The target was hydroxymyristoyl-ACP dehydratase from a Gammaproteobacteria bacterium.

Target sequence: MVNDSVNLRVAVSHPCFPGHFPGNPIVPGVVILDMVTENILARYPGCRISGFPKVKFLSPLSPDIEFLLTWEERPDGDIDFYCDTENLRLVQGRIRLDKTR

Starting antibody Fv, numbered sequentially along each chain: VH: EVQLQESGPSLVKPSQTLSLTCSVTGDSIAVKHLSWIRKFPGNKLEYMGYIEGNGSTKYHPSLKSRISITRDTSKNQHYLQLSSVTTEDTATYYCANLRRGYWGEGTLVTVSA VL: DIVLTQSPATLSVTPGDSVSLSCRASQSVDNRLHWYQQKSHESPRLLIKYASIRESGIPSRFSGSGSGTDFTLSINSVETEDFGMYFCQQSYNQLSTFGGGTKLEIK

Co-folded model of the target and the binder:
């Protein structure tokens, strides 16, 4: 079972923040999922994301707040992932991988 | 590289307010979320509370009437205030980002008449 | 508070021995259990995060296992620099707690 982690953040300069939300910048969930998939796929060459069987957003993420992405392989080949600040869980979910052909 | 350094008085009298500063150098964005932890004589560690990047704080319930954690982002400094101290507050105080494993060197504060 | 109970309180070993340190939580903390080493007059050093992920720069003789309430830090072939205090810490709640520690000392 692969247990791995990477520290991530979304800079305040990120293009997702204009328009999300005036006076209260919050990282959109899709931006977090894009970062998750990009970083996990870097460890699985020859694979693609075919779906997200589960995703639960638990806490909002602000600009420049660092968080830790951790993940582990399931016996069925799906990947469980977790994004945490020091004291809060931001998101947890599951990714389905397929081989690229 | 990030470095954390606690500073403040090493001796405080009972009933006074303990005030400490944590100075952050290096990549200060990596430690916008900062916790205060203290180690008592006998090696017991207590998580006192934290401040997150958006300025929100949360404190241990046993301390919540006496503790204040604040930050000056322009100086890359965090502050701990603990009011109405007793000899039971004698400890080594650390500022830390636990997720990254960054800890200050710690500063021993003795509360004594 | 989530109480973390570490055992044994003291472990006396000879360099080259392999040891296991236990941390038990009063309720499930999933995999949000972390291990630190602290030597005299030093700050704690993160060894293992999320039960089993070794921090960068930590020797491969250190490993962690467990989930839920029962966790183990294993040291395969203890070296002289490994003697000191070992603490577990949970981050399941917003307010963390630490175990009481295990002292690893030379026999």
């Amino acid at each position: 079972m692969v247990n791995d982690s990477v520290n991530l953040r979304v800079a305040v300069s990120h293009p997702c923040f204009p328009g999300h939300f005036p006076g209260n910048p919050i990282v959109p969930g899709v931006v977090i999922l894009d970062m998750v998939t990009e970083n996990i796929l870097a460890r699985y060459p020859g694979c693609r994301i075919s779906g997200f069987p589960k995703v639960k957003f638990l806490s909002p993420l602000s600009p420049d707040i660092e968080f830790l992405l951790t993940w582990e392989e399931r016996p069925d080949g799906d990947i469980d992932f977790y994004c945490d600040t020091e004291n809060l869980r931001l998101v947890q979910g599951r990714i389905r991988l397929d081989k690229t052909r | 590289e990030v470095q954390l350094q606690e500073s403040g008085p090493s001796l405080v009298k009972p009933s006074q307010t303990l005030s400490l500063t944590c100075s952050v150098t290096g990549d200060s964005i990596a430690v916008k979320h900062l916790s205060w932890i203290r180690k008592f004589p006998g090696n017991k560690l207590e998580y006192m509370g934290y401040i997150e990047g958006n300025g929100s704080t949360k404190y241990h319930p046993s301390l919540k009437s006496r503790i204040s954690i604040t930050r000056d982002t322009s100086k890359n400094q965090h502050y701990l205030q603990l009011s109405s101290v007793t000899t039971e507050d004698t400890a080594t105080y650390y500022c830390a980002n636990l997720r990254r494993g960054y800890w200050g060197e710690g500063t021993l504060v003795t509360v004594s008449a | 508070d989530i109480v973390l109970t570490q055992s044994p309180a003291t472990l006396s070993v000879t360099p080259g021995d392999s040891v296991s340190l236990s941390c038990r939580a009063s309720q499930s903390v999933d995999n949000r259990l972390h291990w630190y080493q602290q030597k005299s007059h030093e700050s704690p050093r993160l060894l293992i995060k999320y039960a089993s992920i070794r921090e960068s720069g930590i020797p491969s003789r250190f490993s962690g296992s467990g989930s839920g309430t029962d966790f183990t830090l294993s040291i395969n072939s203890v070296e002289t620099e490994d003697f000191g205090m070992y603490f577990c810490q949970q981050s399941y709640n917003q307010l963390s707690t630490f175990g009481g520690g295990t002292k690893l000392e030379i026999k």

All structures and binding outcomes here were computed, and none was checked by experiment.

The first mutant, heavy Ala30Leu/Asn97Met with light Ile53Thr, was predicted to bind much worse than the starting design. Heavy Ala30 and Asn97 had only grazed target Glu66 and Glu86, respectively, while light Ile53 in CDR-L2 had rested against target Asn3, Asp4 and Thr70. The mutant could not be placed reliably on the target. Added bulk or lost packing may have been responsible, but the three substitutions could not be separated.

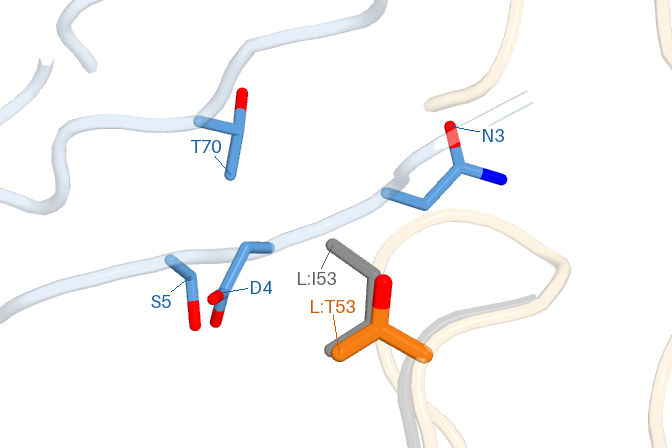
Light Ile53Thr, laid onto the earlier design's pose near target Asn3, Asp4, Ser5 and Thr70, with the old side chain gray, the new one orange and target residues blue. These views use one predicted model apiece and draw its polar contacts as dashes; the text counts only contacts that most of the models share.

Heavy Arg99Lys, in CDR-H3, was predicted to be strongly deleterious. The arginine had formed a salt bridge with target Glu66 and a hydrogen bond to Asn7, and had packed along Glu66, Phe67, Leu68, Thr85 and Glu86. With lysine, no dependable binding mode emerged, which suggested that a positive charge alone did not satisfy this partly hydrophobic site.

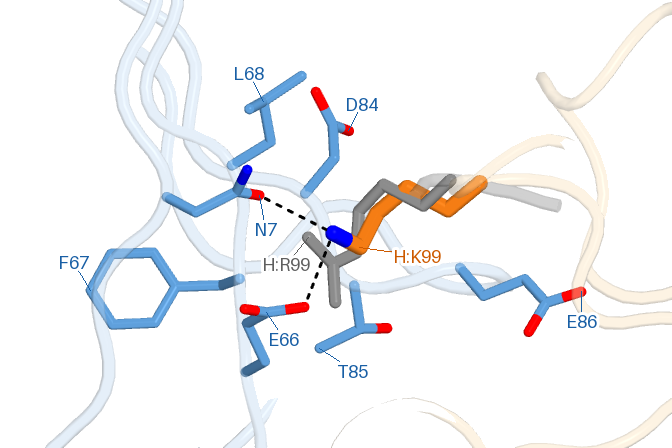
Heavy Arg99Lys with target Asn7, Glu66, Phe67, Leu68, Asp84, Thr85 and Glu86.

Light Ser91Pro, in CDR-L3, came out far behind in the prediction. The serine had made only glancing contact with target Glu86, yet the mutant's position on the target was uncertain. Proline removes a backbone NH and restricts the chain's shape, so it may have distorted the loop.

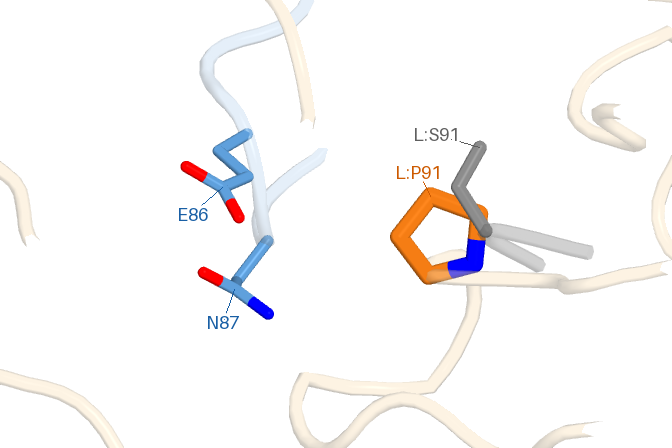
Light Ser91Pro near target Glu86 and Asn87.

Heavy Arg99Leu was predicted to bind much better and became the running best. Leucine gave up the salt bridge to target Glu66 and the hydrogen bond to Asn7, but still packed against Glu66, Phe67, Leu68 and Glu86, and its backbone formed a hydrogen bond to Glu86. Heavy Tyr47 in the framework also gained a hydrogen bond to target Glu86, while heavy His33 lost its packing on target Asn87 and light Ser52 its bond to target Asn3. Taken with the lysine result, this suggested that a compact hydrophobic fit mattered more here than charge.

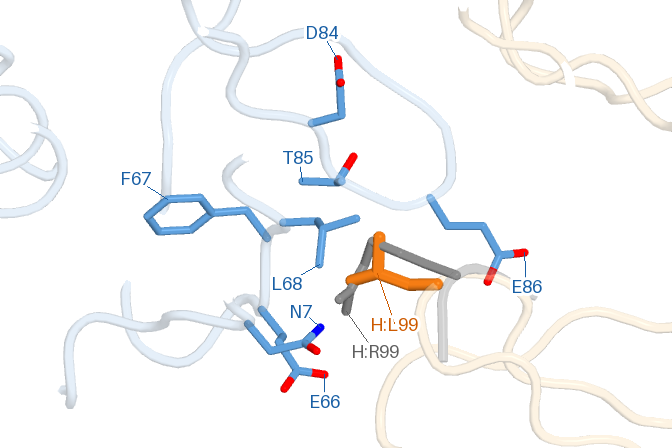
Heavy Arg99Leu with target Asn7, Glu66, Phe67, Leu68, Asp84, Thr85 and Glu86.

Next door in CDR-H3, heavy Leu98Phe was predicted to destabilize the complex greatly relative to the running best. Phenylalanine kept leucine's packing and backbone hydrogen bond with target Glu86. However, the hydrogen bonds from heavy Tyr47 to target Glu86 and from light Tyr50 to target Asp84 disappeared, although light Ser52 regained its bond to target Asn3. The larger ring probably shifted the surrounding interface.

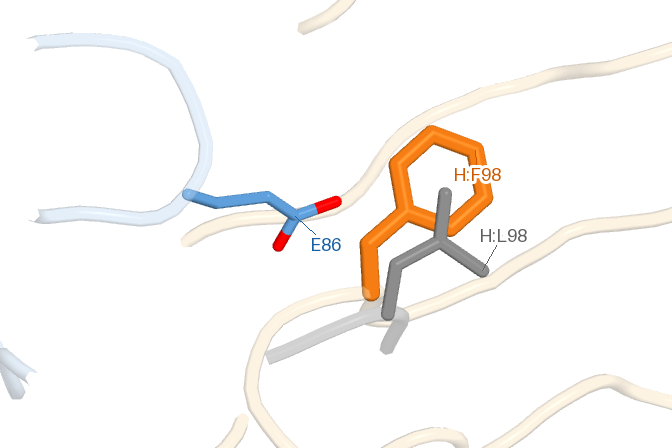
Heavy Leu98Phe beside target Glu86.

For heavy Asn97Ser with light Tyr50Arg/Asn93Gln, the predicted effect was negative. Light Tyr50 in CDR-L2 had lain against target Leu68, Thr70 and Asp84 and hydrogen-bonded to Asp84. Arginine made a salt bridge with that aspartate, but lost the other packing and brought positive charge close to target Arg89. Heavy 97 and light 93 remained marginal contacts with target Glu86 and Asn87, respectively, and light Gln94 stopped packing on Asn87. Losing the tyrosine was a plausible cause, though it was not tested alone.

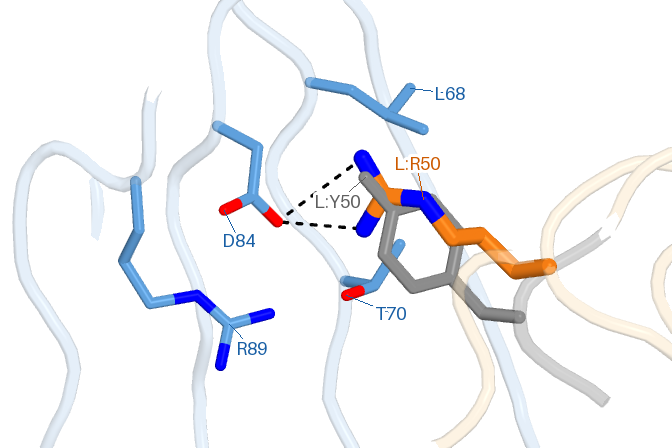
Light Tyr50Arg with target Leu68, Thr70, Asp84 and Arg89.

Heavy Ser35Val, in CDR-H1, was predicted to bind far worse. The serine hydroxyl had hydrogen-bonded to target Glu86, which valine merely brushed. The bonds from heavy Tyr47 to target Glu86 and from light Tyr50 to target Asp84 were also lost. Light Arg32 gained packing on target Asp84 and hydrogen bonds to the backbone of Thr85 and Glu86, without making up the difference. The glutamate's carboxylate appeared to need a polar partner at heavy 35.

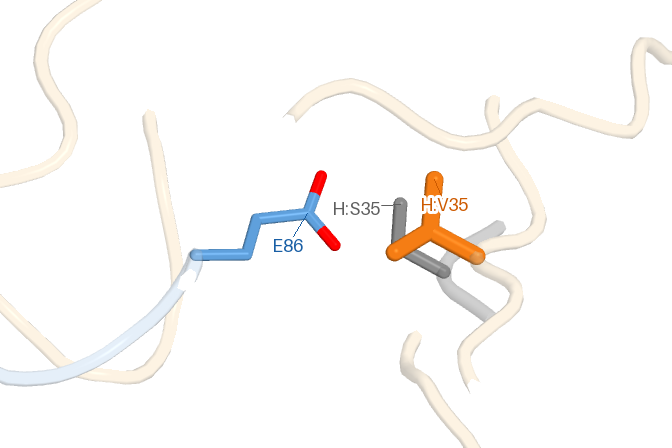
Heavy Ser35Val beside target Glu86.

The mutant combining heavy Ser35Met with light Asn93Tyr/Gln94His fell well behind in the prediction, by a large margin. In the running best, light Gln94 in CDR-L3 packed against target Asn87 and Leu88 and bonded to Asn87 through its backbone, while light Asn93 scarcely reached Asn87. The mutant had no reliable docked arrangement. Removing the heavy Ser35 hydroxyl from target Glu86 again was a likely contributor, but the light-chain substitutions could also have mattered.

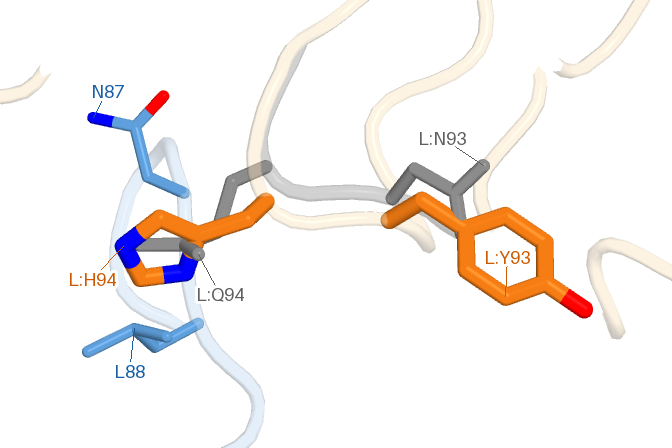
Light Gln94His and Asn93Tyr near target Asn87 and Leu88.

Heavy Glu52Asp with light Ile53Leu/Gln94Glu was predicted to be beneficial, and all three substitutions were carried into the new running best. Light Leu53 lay against target Val2, Asp4 and Ser5, where isoleucine had contacted Asp4 and Thr70. Light Glu94 kept the backbone bond to target Asn87 and the packing on Leu88, but no longer packed on Asn87. Heavy 52 in CDR-H2 had no lasting target contact in either form, although nearby heavy Asn54 gained a hydrogen bond to target Ser62. Light Tyr50 exchanged packing on target Asp84 for packing on Val2. Better nonpolar coverage of the target's N-terminal segment may have helped, but no single substitution could be credited.

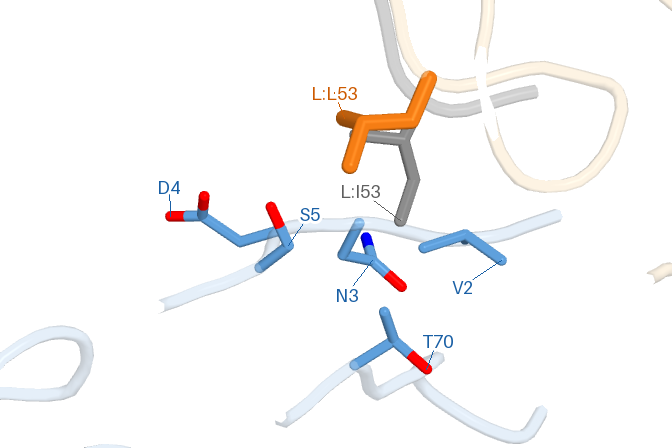
Light Ile53Leu with target Val2, Asn3, Asp4, Ser5 and Thr70.

The predicted effect of heavy Asn54Trp, in CDR-H2, was strongly negative. Asparagine had supplied the hydrogen bond to target Ser62, and with tryptophan the complex could not be modelled with confidence. The indole may have been too bulky to sit beside this target loop.

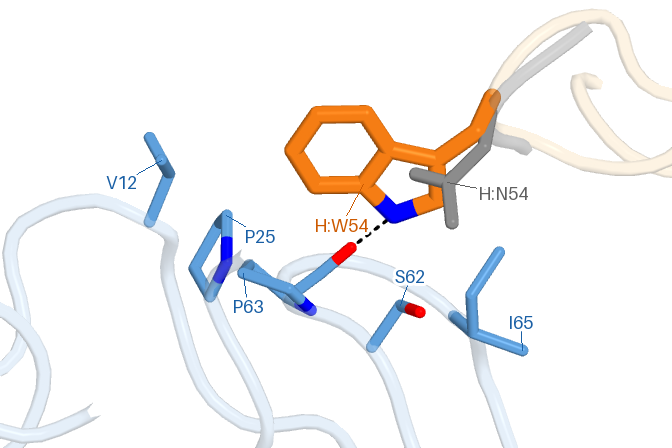
Heavy Asn54Trp near target Val12, Pro25, Ser62, Pro63 and Ile65.

Heavy Arg100His, in CDR-H3, was predicted to be neutral, so arginine stayed. Both side chains packed against target Asn7 and Glu66, and histidine replaced the salt bridge to Glu66 with a hydrogen bond. A polar partner for the glutamate seemed sufficient, without a full positive charge.

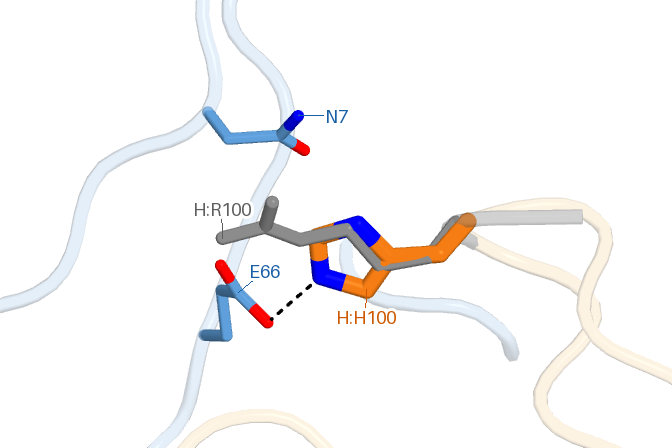
Heavy Arg100His with target Asn7 and Glu66.

Heavy Leu34Gly, in CDR-H1, was predicted to stabilize the complex and became the running best. Neither leucine nor glycine made a persistent contact with the target, but heavy Lys32, in the same loop, now lay against target Asp64. Removing the side chain may have let the loop adjust and bring the lysine to that acidic residue, which would make the benefit indirect.

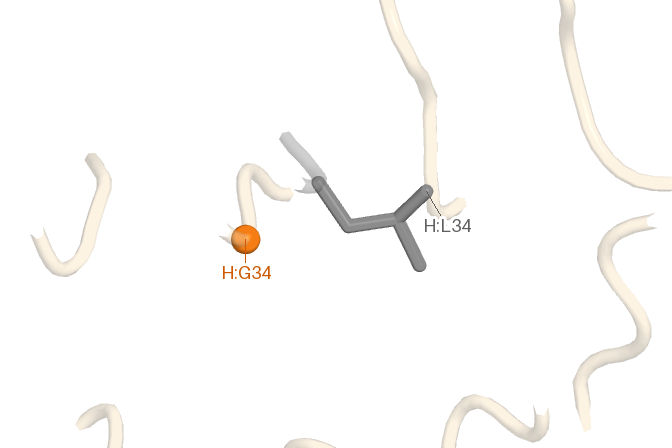
Heavy Leu34Gly, with no target residue close enough to be drawn.

Heavy Ala96Lys, at the base of CDR-H3, was predicted to be highly deleterious. Alanine had sat at the fringe of target Glu86, and the lysine mutant found no well-defined position on the target. Although its charge complemented the glutamate, the long side chain probably lacked room at the foot of the loop.

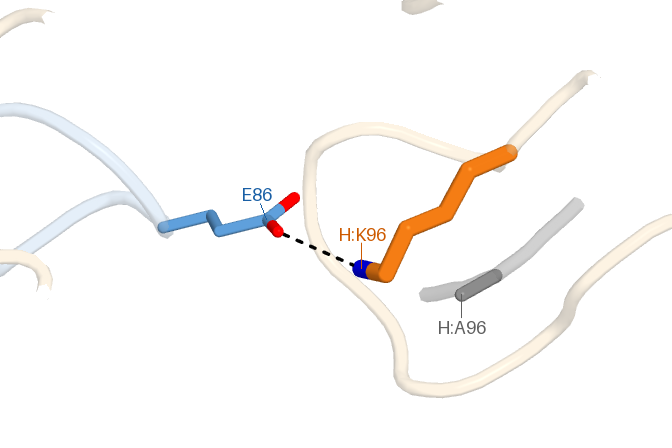
Heavy Ala96Lys near target Glu86.

Light Arg32Trp, in CDR-L1, came out behind in the prediction. Arginine had formed a salt bridge with target Asp84 while lying near the like-charged Arg89. Tryptophan removed that repulsion, packed against target Tyr82, Asp84 and Arg89, and hydrogen-bonded to Asp84. The salt bridge was apparently worth more than the broader packing.

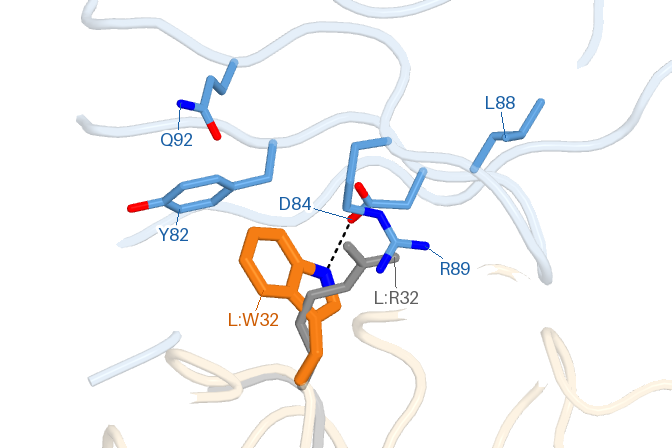
Light Arg32Trp with target Tyr82, Asp84, Leu88, Arg89 and Gln92.

Heavy Tyr50Ala, in CDR-H2, was predicted to bind worse. The tyrosine ring had rested on target Asn87, whereas alanine hardly reached Glu86 or Asn87. New contacts appeared elsewhere: heavy His33 hydrogen-bonded to target Glu86, heavy Asn54 packed against target Ile65, and light Ser52 bonded to the backbone of target Val2. These seemed not to compensate for uncovering Asn87.

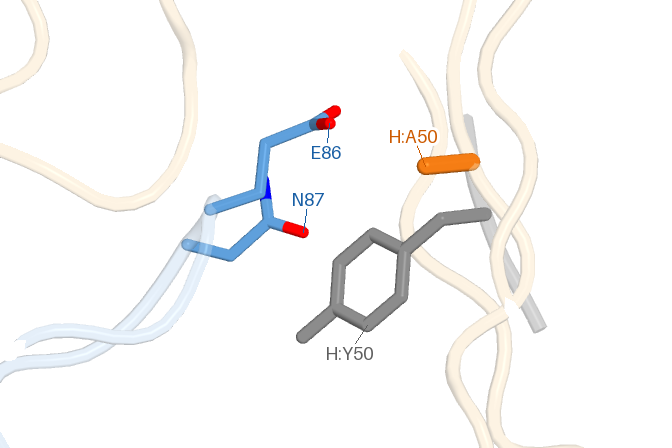
Heavy Tyr50Ala near target Glu86 and Asn87.

Light Tyr92Gln, in CDR-L3, came out about level in the prediction and was not kept. Neither side chain engaged the target consistently, in keeping with a position that contributed little to the interface.

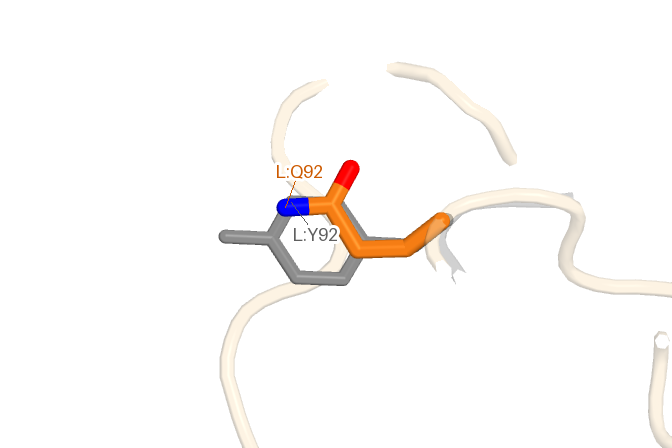
Light Tyr92Gln, with no target residue close enough to be drawn.

Heavy Asn54Ser left predicted binding essentially unchanged, and asparagine was retained. The hydrogen bond to target Ser62 gave way to a faint contact at no evident cost. The earlier tryptophan result was therefore more likely a matter of bulk than of losing that bond.

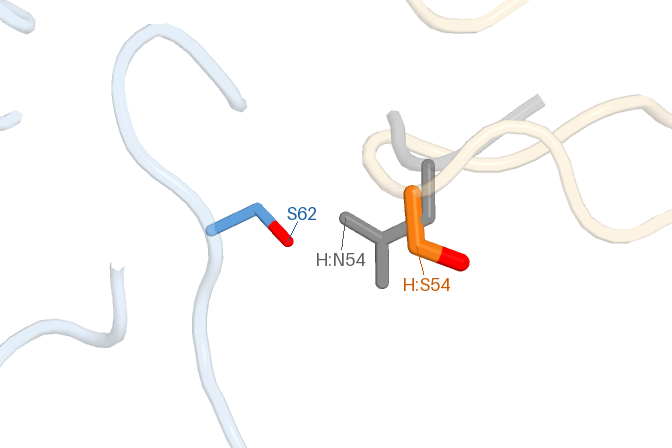
Heavy Asn54Ser beside target Ser62.

The best design overall carried heavy Leu34Gly/Glu52Asp/Arg99Leu and light Ile53Leu/Gln94Glu. It was predicted to bind far better than the starting design, with a confidently modelled interface.

Final sequence: VH: EVQLQESGPSLVKPSQTLSLTCSVTGDSIAVKHGSWIRKFPGNKLEYMGYIDGNGSTKYHPSLKSRISITRDTSKNQHYLQLSSVTTEDTATYYCANLLRGYWGEGTLVTVSA VL: DIVLTQSPATLSVTPGDSVSLSCRASQSVDNRLHWYQQKSHESPRLLIKYASLRESGIPSRFSGSGSGTDFTLSINSVETEDFGMYFCQQSYNELSTFGGGTKLEIK

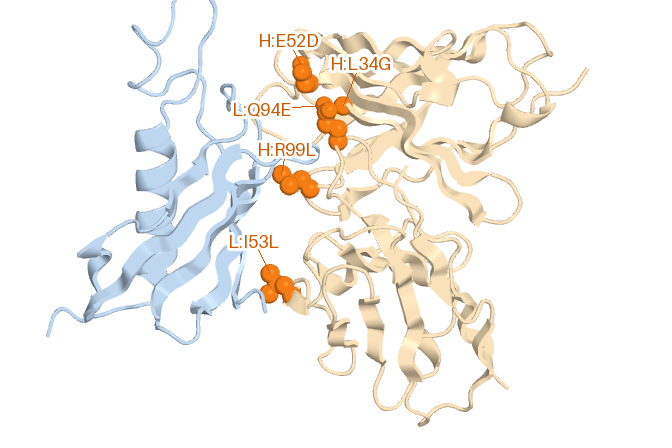
The whole final complex, with the target pale blue, the binder pale orange and the side chains that differ from the start shown as orange spheres.

The predictions favored a binder built around the target's Glu86 and Asn87 loop. Glu86 took hydrogen bonds from the hydroxyls of heavy Ser35 and Tyr47 and from the backbone of heavy Leu98. Asn87 was covered by the ring of heavy Tyr50 and bonded to heavy His33, heavy Tyr47 and the backbone of light Glu94. Beside this polar core, the patch around target Phe67 and Leu68 favored leucine at heavy 99 over either basic residue, the largest predicted gain of any step.

On the light chain, the predictions favored a positive charge at 32 to pair with target Asp84. The best design also had Tyr50 bonding to that aspartate while covering target Val2, Leu68 and Thr70, and Leu53 against the target's N-terminal segment, though neither position was tested alone. Toward the edges, target Glu66 accepted arginine or histidine at heavy 100, a small polar residue sufficed at heavy 54, and glycine at heavy 34 accompanied a salt bridge from heavy Lys32 to target Asp64.

The predictions disfavored a nonpolar residue at heavy 35, loss of the ring at heavy 50, proline at light 91, tryptophan at light 32, lysine at heavy 99, and larger side chains at heavy 54, 96 and 98. Extra contacts or a complementary charge did not by themselves improve predicted binding, and mutants that lost hydrogen bonds to target Glu86 and Asp84 together fell far behind.